Engineer: What is the target, and where does the binder sit on it?

Analyst: It is 2-hydroxychromene-2-carboxylate isomerase from Pseudomonadota. The site combines loops and helices, with exposed backbone, hydrophobic side chains and several positive charges.

Engineer: Here is the target sequence: MIEFFFDCSSPWTYIAFRNIQPLAAELQETINWKPVLVGGIFNSVNKGIYAAREDMDTPKNRYMLKDLRDNAREAGLKIAFPPRIFPVNSVKAMRGCLWIAQDAAAQPHYLAFIEATFAAYFTREEDISQDEVLAAICRQVGINAEAFLAGIARPDVKEQLKANTDEAIRRGAFGSPTFFVGEDMYFGNDRLALVRSAVLRARAKN

And here is the starting minibinder, 77 residues long: MKIRTYKDFLELKDELAEEIAKELGVDVEIVRRIFRNLFDNVEDDEDFHTGLGMLAMFVPEGVFEDARFYDEYRRRR

Co-folded model of the target and the binder:
Amino acid sequence: MIEFFFDCSSPWTYIAFRNIQPLAAELQETINWKPVLVGGIFNSVNKGIYAAREDMDTPKNRYMLKDLRDNAREAGLKIAFPPRIFPVNSVKAMRGCLWIAQDAAAQPHYLAFIEATFAAYFTREEDISQDEVLAAICRQVGINAEAFLAGIARPDVKEQLKANTDEAIRRGAFGSPTFFVGEDMYFGNDRLALVRSAVLRARAKN
Amino acid sequence: MKIRTYKDFLELKDELAEEIAKELGVDVEIVRRIFRNLFDNVEDDEDFHTGLGMLAMFVPEGVFEDARFYDEYRRRR
């Protein structure tokens, strides 16, 4: 089993979300999807845009943006970065993922909701912090929007997001995407080959 | 300044934005836009505190009094 800790506000997590699914299918491995809020996302993204006391047109920053574009293209994705709404408050979207996972009617649309949320933010440049945007995403993927909006306000859903975030931090996570295979932690889309190897090692021990 | 609640933030956000903008050497309207993007849709103090980690880069240390998630995030940096 692969644990995938994710935040929809991360462009690299969008790419990893796309890339991990064929990997897991090839391995016949399950993914345990764990929504989190890891504030370190601002740090990795902000260096390209908000270090305003320094010249941001550096070789490293130019390469970072190129690297994102190249990996998005390889994953078949169009990512506007930064999107027009930047940064975004992803709290409601991430609580939405947790509510969908526990609702019998909504649960079949879980992965479609995550994909549509990433696309709304990074491809269409919509403000995924807004109830009306999230409601439109729900209708697009077949989720009852009113039940969704009521569900994300529930104290148990709010507490579960905090619990997932606390778990990730205690286990050493410092950003999104973060993967675990057993106790082995891997950070970033560029570590998926190591995640594959970790799955194969865990199977050899069984 | 001390910000404990969303109401405190709403009362002090203009002064806080000016302080952050001066510290970072950026136009204060950039900071005000970030505040709108992160906090215009906040409904209560729990949601406010949940979102504070997203400001960890921009806020002078010790401004938010009830920011356990925010404080742990800053310590890991």

Analyst: Each effect rests on how a structure prediction model rates the interface, so structures and outcomes alike are computed rather than measured. Residues belong to the binder unless I call them the target's.

Engineer: What happens with p.Leu38Val, p.Asn41Thr and p.Asp44Asn?

Analyst: That mutant is expected to be a much weaker binder than the start, and has no reliable placement. Leu38 in helix 2 rests against target Pro87 and Asn89, while loop residue Asp44 pairs with target Lys158. Shortening one and neutralizing the other could both hurt, and the Asn41 edit may contribute.

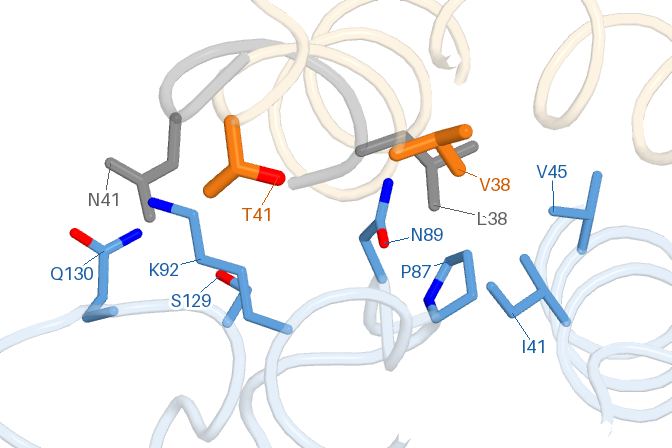
Edits p.Leu38Val and p.Asn41Thr, with old side chains gray, new ones orange and target residues, including Pro87, Asn89 and Lys92, blue. Only one of the repeated predictions is pictured each time, with dashes for its possible hydrogen bonds; the discussion ignores those that don't recur across predictions.

Engineer: And p.Thr50Ala, p.Gly53Glu and p.Arg68Met?

Analyst: Together they are predicted to be strongly beneficial, making this the current lead. In helix 3, Ala50 keeps threonine's contact with target Val91, and Glu53 grazes target Leu37. Position 68 stays off the interface. The binder shifts, settling Asn41 against target Lys92, Ser129 and Gln130. The smaller alanine may allow this, though no edit is isolated.

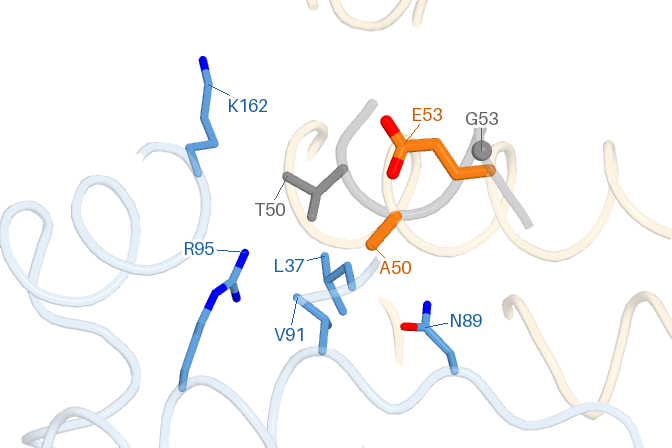
Edits p.Thr50Ala and p.Gly53Glu with target Leu37, Val91 and Arg95.

Engineer: How about p.Val26Leu, p.Leu38Gln and p.Ala50Met?

Analyst: Expect a much weaker binder than the current lead, with no dependable docking. Val26 had lain against target Arg53. Glutamine puts a polar amide where leucine met target Pro87 and Val88, and methionine may crowd target Val91.

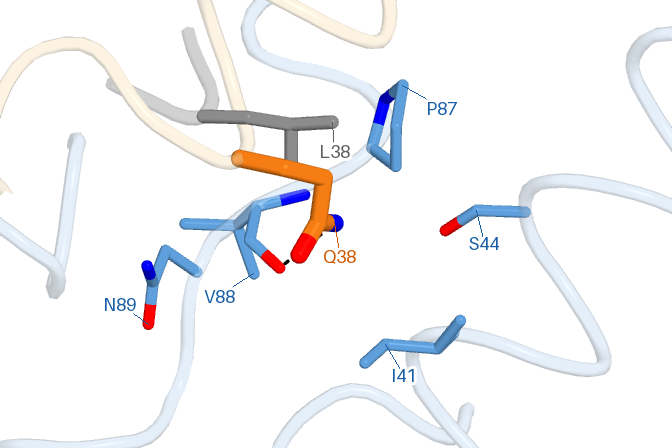
Edit p.Leu38Gln with target Pro87, Val88 and Asn89.

Engineer: What do p.Leu12Asn, p.Glu46Asp and p.Glu61Lys do?

Analyst: This mutant is expected to be a stronger binder and becomes the current lead. Asp46 in helix 3 keeps the salt bridge to target Lys158 and no longer sits close to target Glu159, so the shorter acid plausibly eases repulsion. Asn12 makes no lasting contact, and Lys61 only brushes target Asn43. Elsewhere, Arg33 gains a hydrogen bond to target Phe86's backbone.

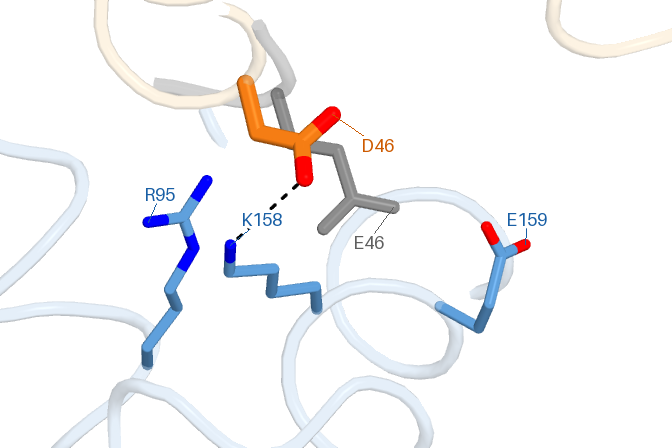
Edit p.Glu46Asp with target Arg95, Lys158 and Glu159.

Engineer: And p.Ile34Leu, p.Asp71Asn and p.Tyr73Ile?

Analyst: They are predicted to be neutral, so the current lead stays. Leucine covers target Pro87 from helix 2 as isoleucine does, suggesting that either hydrophobic shape serves. The other edits lie in helix 4, off the interface.

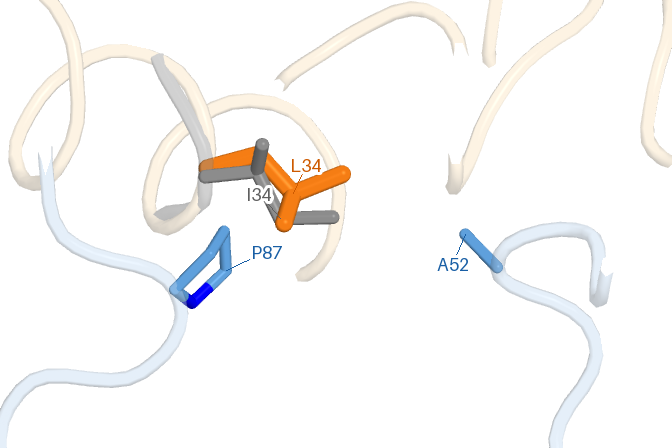
Edit p.Ile34Leu with target Ala52 and Pro87.

Engineer: What about the reversions p.Asn12Leu, p.Glu53Gly and p.Lys61Glu?

Analyst: These are predicted to be neutral and are not kept. The binder shifts and gives up Glu53's packing against target Gly39 and Gly40, apparently at little cost. That points indirectly to Ala50 and Asp46 as sources of the earlier gains.

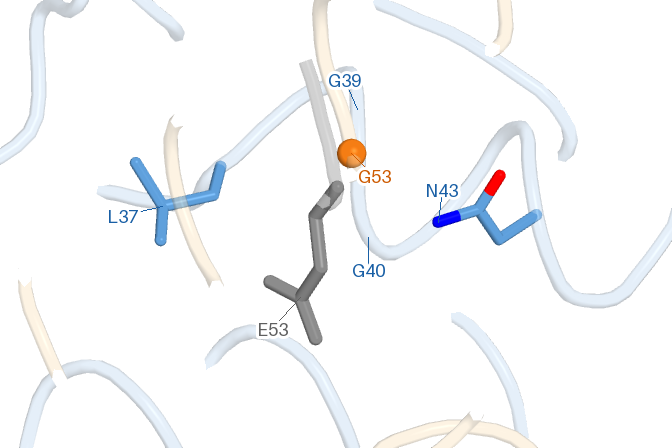
Edit p.Glu53Gly with target Gly39 and Gly40.

Engineer: How do p.Ala50Leu, p.Lys61Arg and p.Tyr73Arg fare?

Analyst: The set is predicted to be severely deleterious, leaving no trustworthy bound arrangement. Of these positions, only Ala50 had a firm contact, with target Val91. As with methionine, I suspect there is too little room for a large side chain.

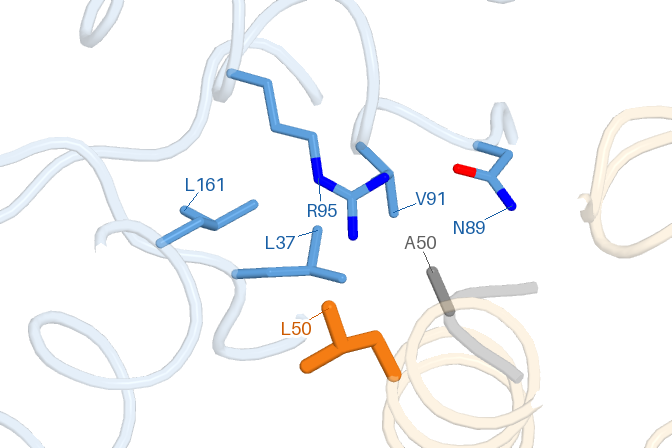
Edit p.Ala50Leu with target Leu37, Val91 and Leu161.

Engineer: What of p.Asn41Ile, p.Met54Tyr and p.Met57Glu?

Analyst: A much weaker binder is expected. Isoleucine cannot make Asn41's side-chain hydrogen bonds to target Asp127 and Ser129. In helix 3, Glu57 brings charge where methionine covered target Val38 and Phe42. Tyr54 finds hydrogen bonds to target Asp7 and Ser90, but the binder moves and Asp46 loses target Lys158.

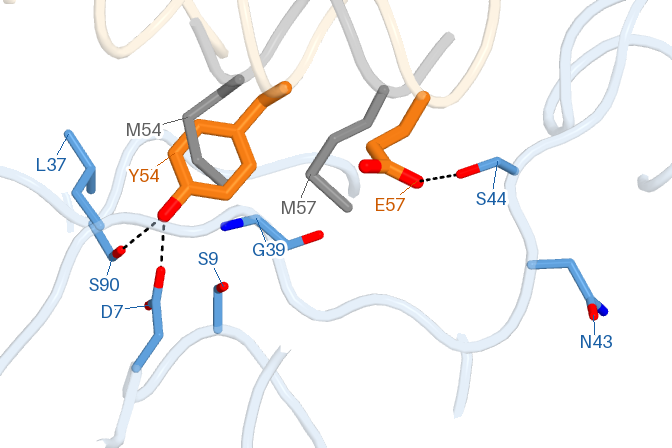
Edits p.Met54Tyr and p.Met57Glu with target Asp7, Leu37, Gly39 and Ser90.

Engineer: And p.Leu24Glu, p.Asn41Gly and p.Asp47Glu?

Analyst: They are predicted to be strongly deleterious. Glu24 gains a salt bridge to target Arg53, and Glu47 retains the one to target Arg95. However, glycine removes Asn41's hydrogen bonds, and the shifted binder loses the link from Asp46 to target Lys158. Those losses seem to outweigh the new charge pair.

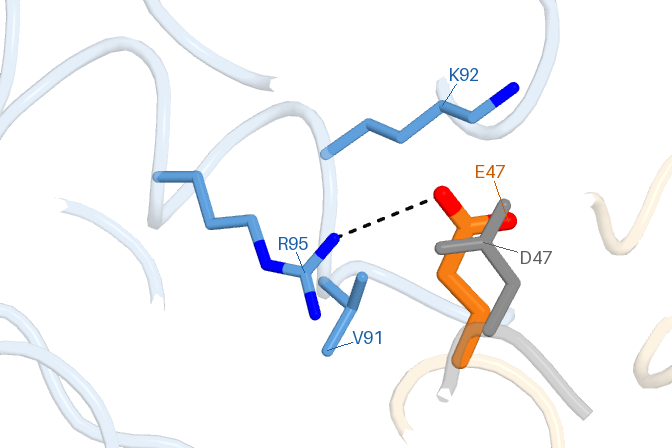
Edit p.Asp47Glu with target Val91, Lys92 and Arg95.

Engineer: What follows from p.Leu24Ile, p.Ile30Thr and p.Asp44Phe?

Analyst: That mutant is expected to be a far weaker binder. Phe44 lies against target Ala153 and Lys158 but cannot replace aspartate's salt bridge to the lysine. Leu24 and Ile30 only skimmed the target around its Ala52, so the missing charge is the likelier cause.

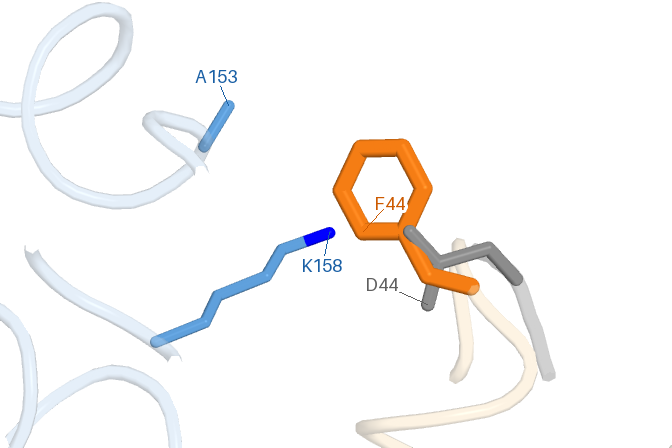
Edit p.Asp44Phe with target Ala153 and Lys158.

Engineer: How about p.Ala56Glu, p.Met57Tyr and p.Arg75Glu?

Analyst: The combination is predicted to be deleterious. Tyr57 hydrogen-bonds to the backbone of target Gly39 and Phe42, but both it and Met54 lose target Val38. Neither glutamate engages the target. Flexible methionine may fit this patch better than a rigid ring.

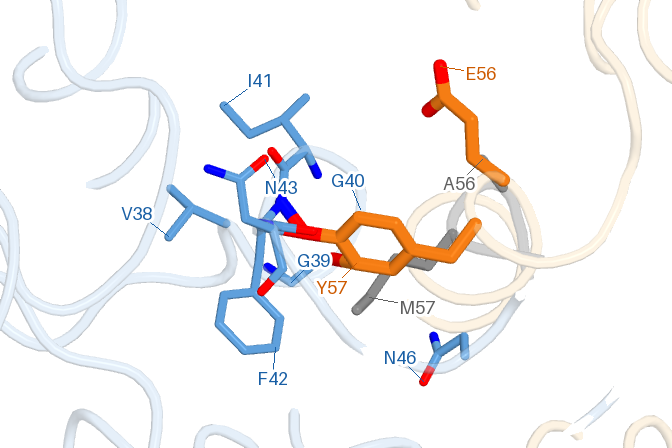
Edits p.Met57Tyr and p.Ala56Glu with target Val38, Gly39 and Phe42.

Engineer: And p.Asp46Tyr, p.Phe58Ile and p.Val59Tyr?

Analyst: Here a much weaker binder is expected. Tyr46 still touches target Lys158, without a salt bridge. Phe58 in helix 3 spanned target Phe86 and Pro87, whereas isoleucine reaches only the proline. Tyr59 has no steady partner. Lost charge pairing and lost aromatic packing could both contribute.

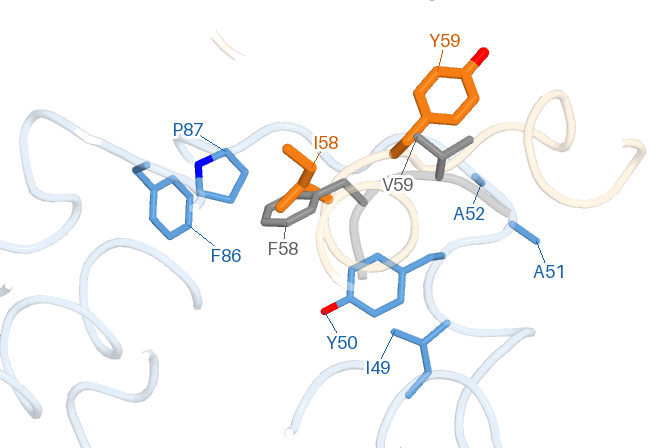
Edits p.Phe58Ile and p.Val59Tyr with target Tyr50, Phe86 and Pro87.

Engineer: What happens with p.Glu53Gly, p.Met54Ile and p.Lys61Glu?

Analyst: They are predicted to be deleterious, even though Glu61 pairs with target Lys47. The edits at 53 and 61 appeared in a neutral mutant, so suspicion falls on Ile54. This branched side chain meets target Pro87 and Asn89, leaving methionine's partners, target Leu37 and Val38.

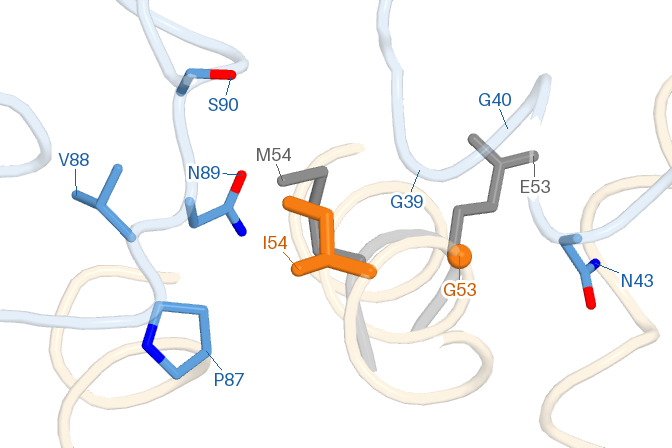
Edits p.Met54Ile and p.Glu53Gly with target Gly39, Pro87 and Asn89.

Engineer: What about p.Glu53Leu, p.Phe58Pro and p.Lys61Gly?

Analyst: This is expected to be a weaker binder. Leu53 still covers target Gly39 and Gly40, and Gly61 gives up only a faint contact. As the binder shifts, Pro58 meets target Phe42 in place of target Phe86 and Pro87. Proline removes the aromatic ring and may also disturb helix 3.

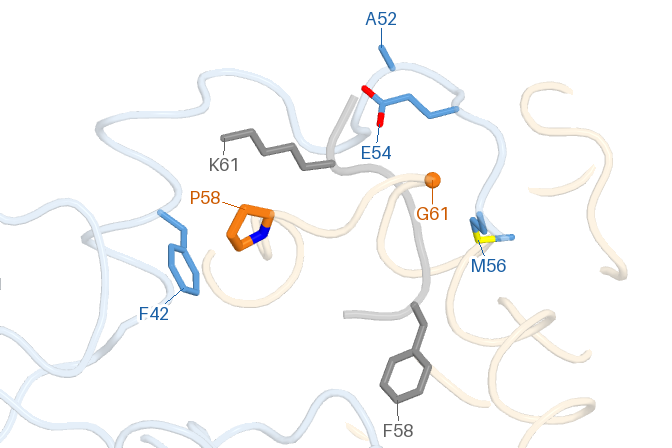
Edits p.Phe58Pro and p.Lys61Gly with target Phe42 and Ala52, the old binder overlaid on the new pose.

Engineer: And p.Asn37Trp, p.Leu38Val and p.Phe58Val?

Analyst: Their effect is predicted to be strongly deleterious. Trp37 in helix 2 makes broad new contacts but loses asparagine's hydrogen bond to target Phe86's backbone. Val38 keeps its backbone bond to target Asn89, yet neither valine packs against target Pro87. The binder shifts, and the added bulk apparently cannot replace the original fit.

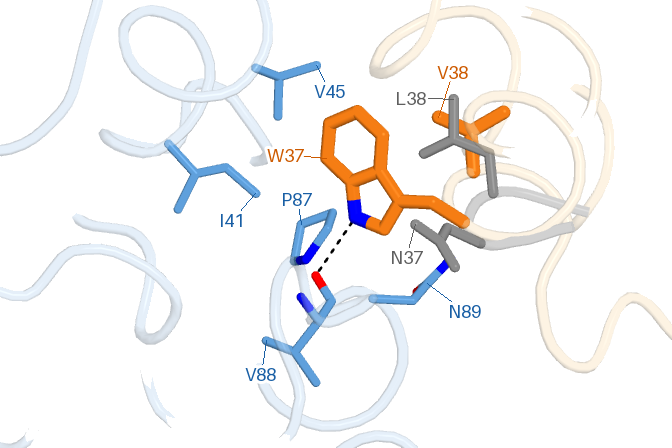
Edits p.Asn37Trp and p.Leu38Val with target Pro87, Val88 and Asn89, the old binder overlaid on the new pose.

Engineer: How do p.Gly51Ala, p.Glu53Gly and p.Lys61Glu fare?

Analyst: A weaker binder is expected. Given the earlier neutral reversions, Ala51 in helix 3 is the main suspect. Like glycine, it only grazes target Asn89, now also brushing target Val91. Its methyl may nudge the binder aside, since Leu38 loses target Val88 and Asn41 loses its backbone bond to target Lys92.

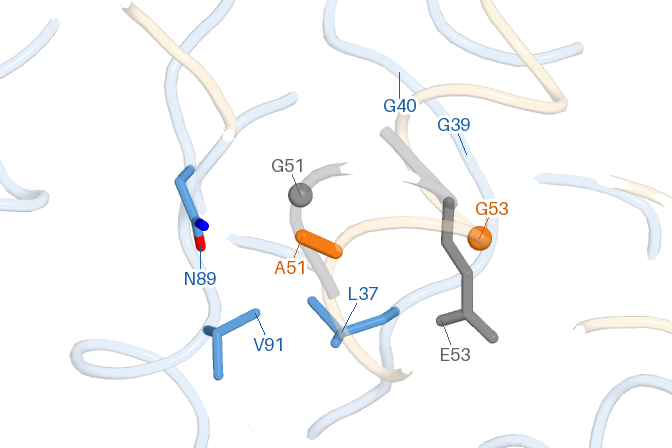
Edits p.Glu53Gly and p.Gly51Ala with target Gly39, Asn89 and Val91.

Engineer: What do p.Asp46Glu, p.Phe58Met and p.Val59Leu do?

Analyst: They are predicted to be highly deleterious. Glu46 pairs with target Lys158 and Lys162, but Met58 misses target Phe86, Leu59 loses a light touch on target Tyr50, and Asn41's contacts thin as the binder moves. An earlier lead carried Glu46, so that edit alone seems unlikely to explain so large a drop.

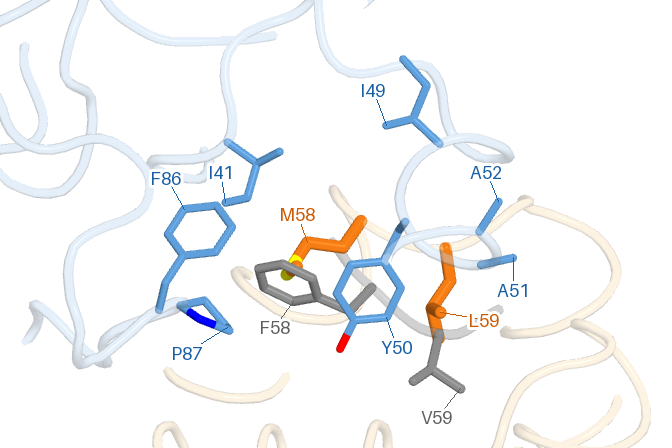
Edits p.Phe58Met and p.Val59Leu with target Tyr50, Phe86 and Pro87.

Engineer: And p.Leu24Lys, p.Glu53Asn and p.Met54Ser?

Analyst: That mutant is expected to be a weaker binder. Lys24 has no stable contact, and Asn53 keeps target Gly39 but loses target Gly40. Small, polar Ser54 no longer covers target Leu37 and Val38, probably the main cost.

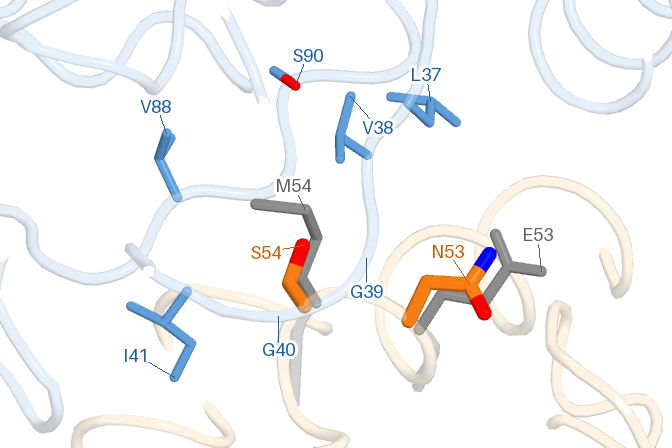
Edits p.Glu53Asn and p.Met54Ser with target Leu37, Val38 and Gly39.

Engineer: Which design is best overall?

Analyst: The current lead, carrying p.Leu12Asn, p.Glu46Asp, p.Thr50Ala, p.Gly53Glu, p.Glu61Lys and p.Arg68Met. It is expected to be a much stronger binder than the start, and its interface is predicted with confidence.

Its sequence is: MKIRTYKDFLENKDELAEEIAKELGVDVEIVRRIFRNLFDNVEDDDDFHAGLEMLAMFVPKGVFEDAMFYDEYRRRR

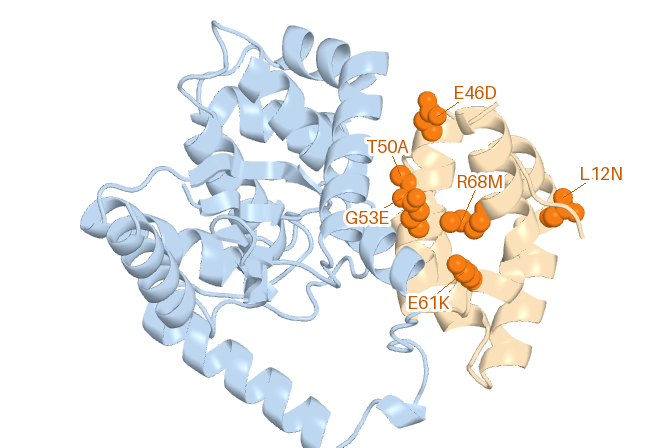
The whole final complex, with the target pale blue, the binder pale orange and side chains that differ from the start as orange spheres.

Engineer: So what does this target want from a binder?

Analyst: The predictions favor a hydrophobic center with polar anchors, though grouped edits make each assignment an inference. Leu38, aromatic Phe58 and isoleucine or leucine at 34 surround target Pro87, while flexible Met54 and Met57 cover target Leu37, Val38 and Phe42. Arg33 and Asn37 hydrogen-bond to target Phe86's backbone, and Asn41 to target Lys92, Asp127 and Ser129.

They also favor acids facing the positive charges: Glu43 for target Lys92, Asp44 and Asp46 for target Lys158, and Asp47 for target Arg95. Small residues, Ala50 and Gly51, suit the approach to target Val91 and Asn89. They disfavor adding bulk there, removing the acids at 44 and 46, or trading the asparagines and fitted hydrophobic side chains for new contacts elsewhere.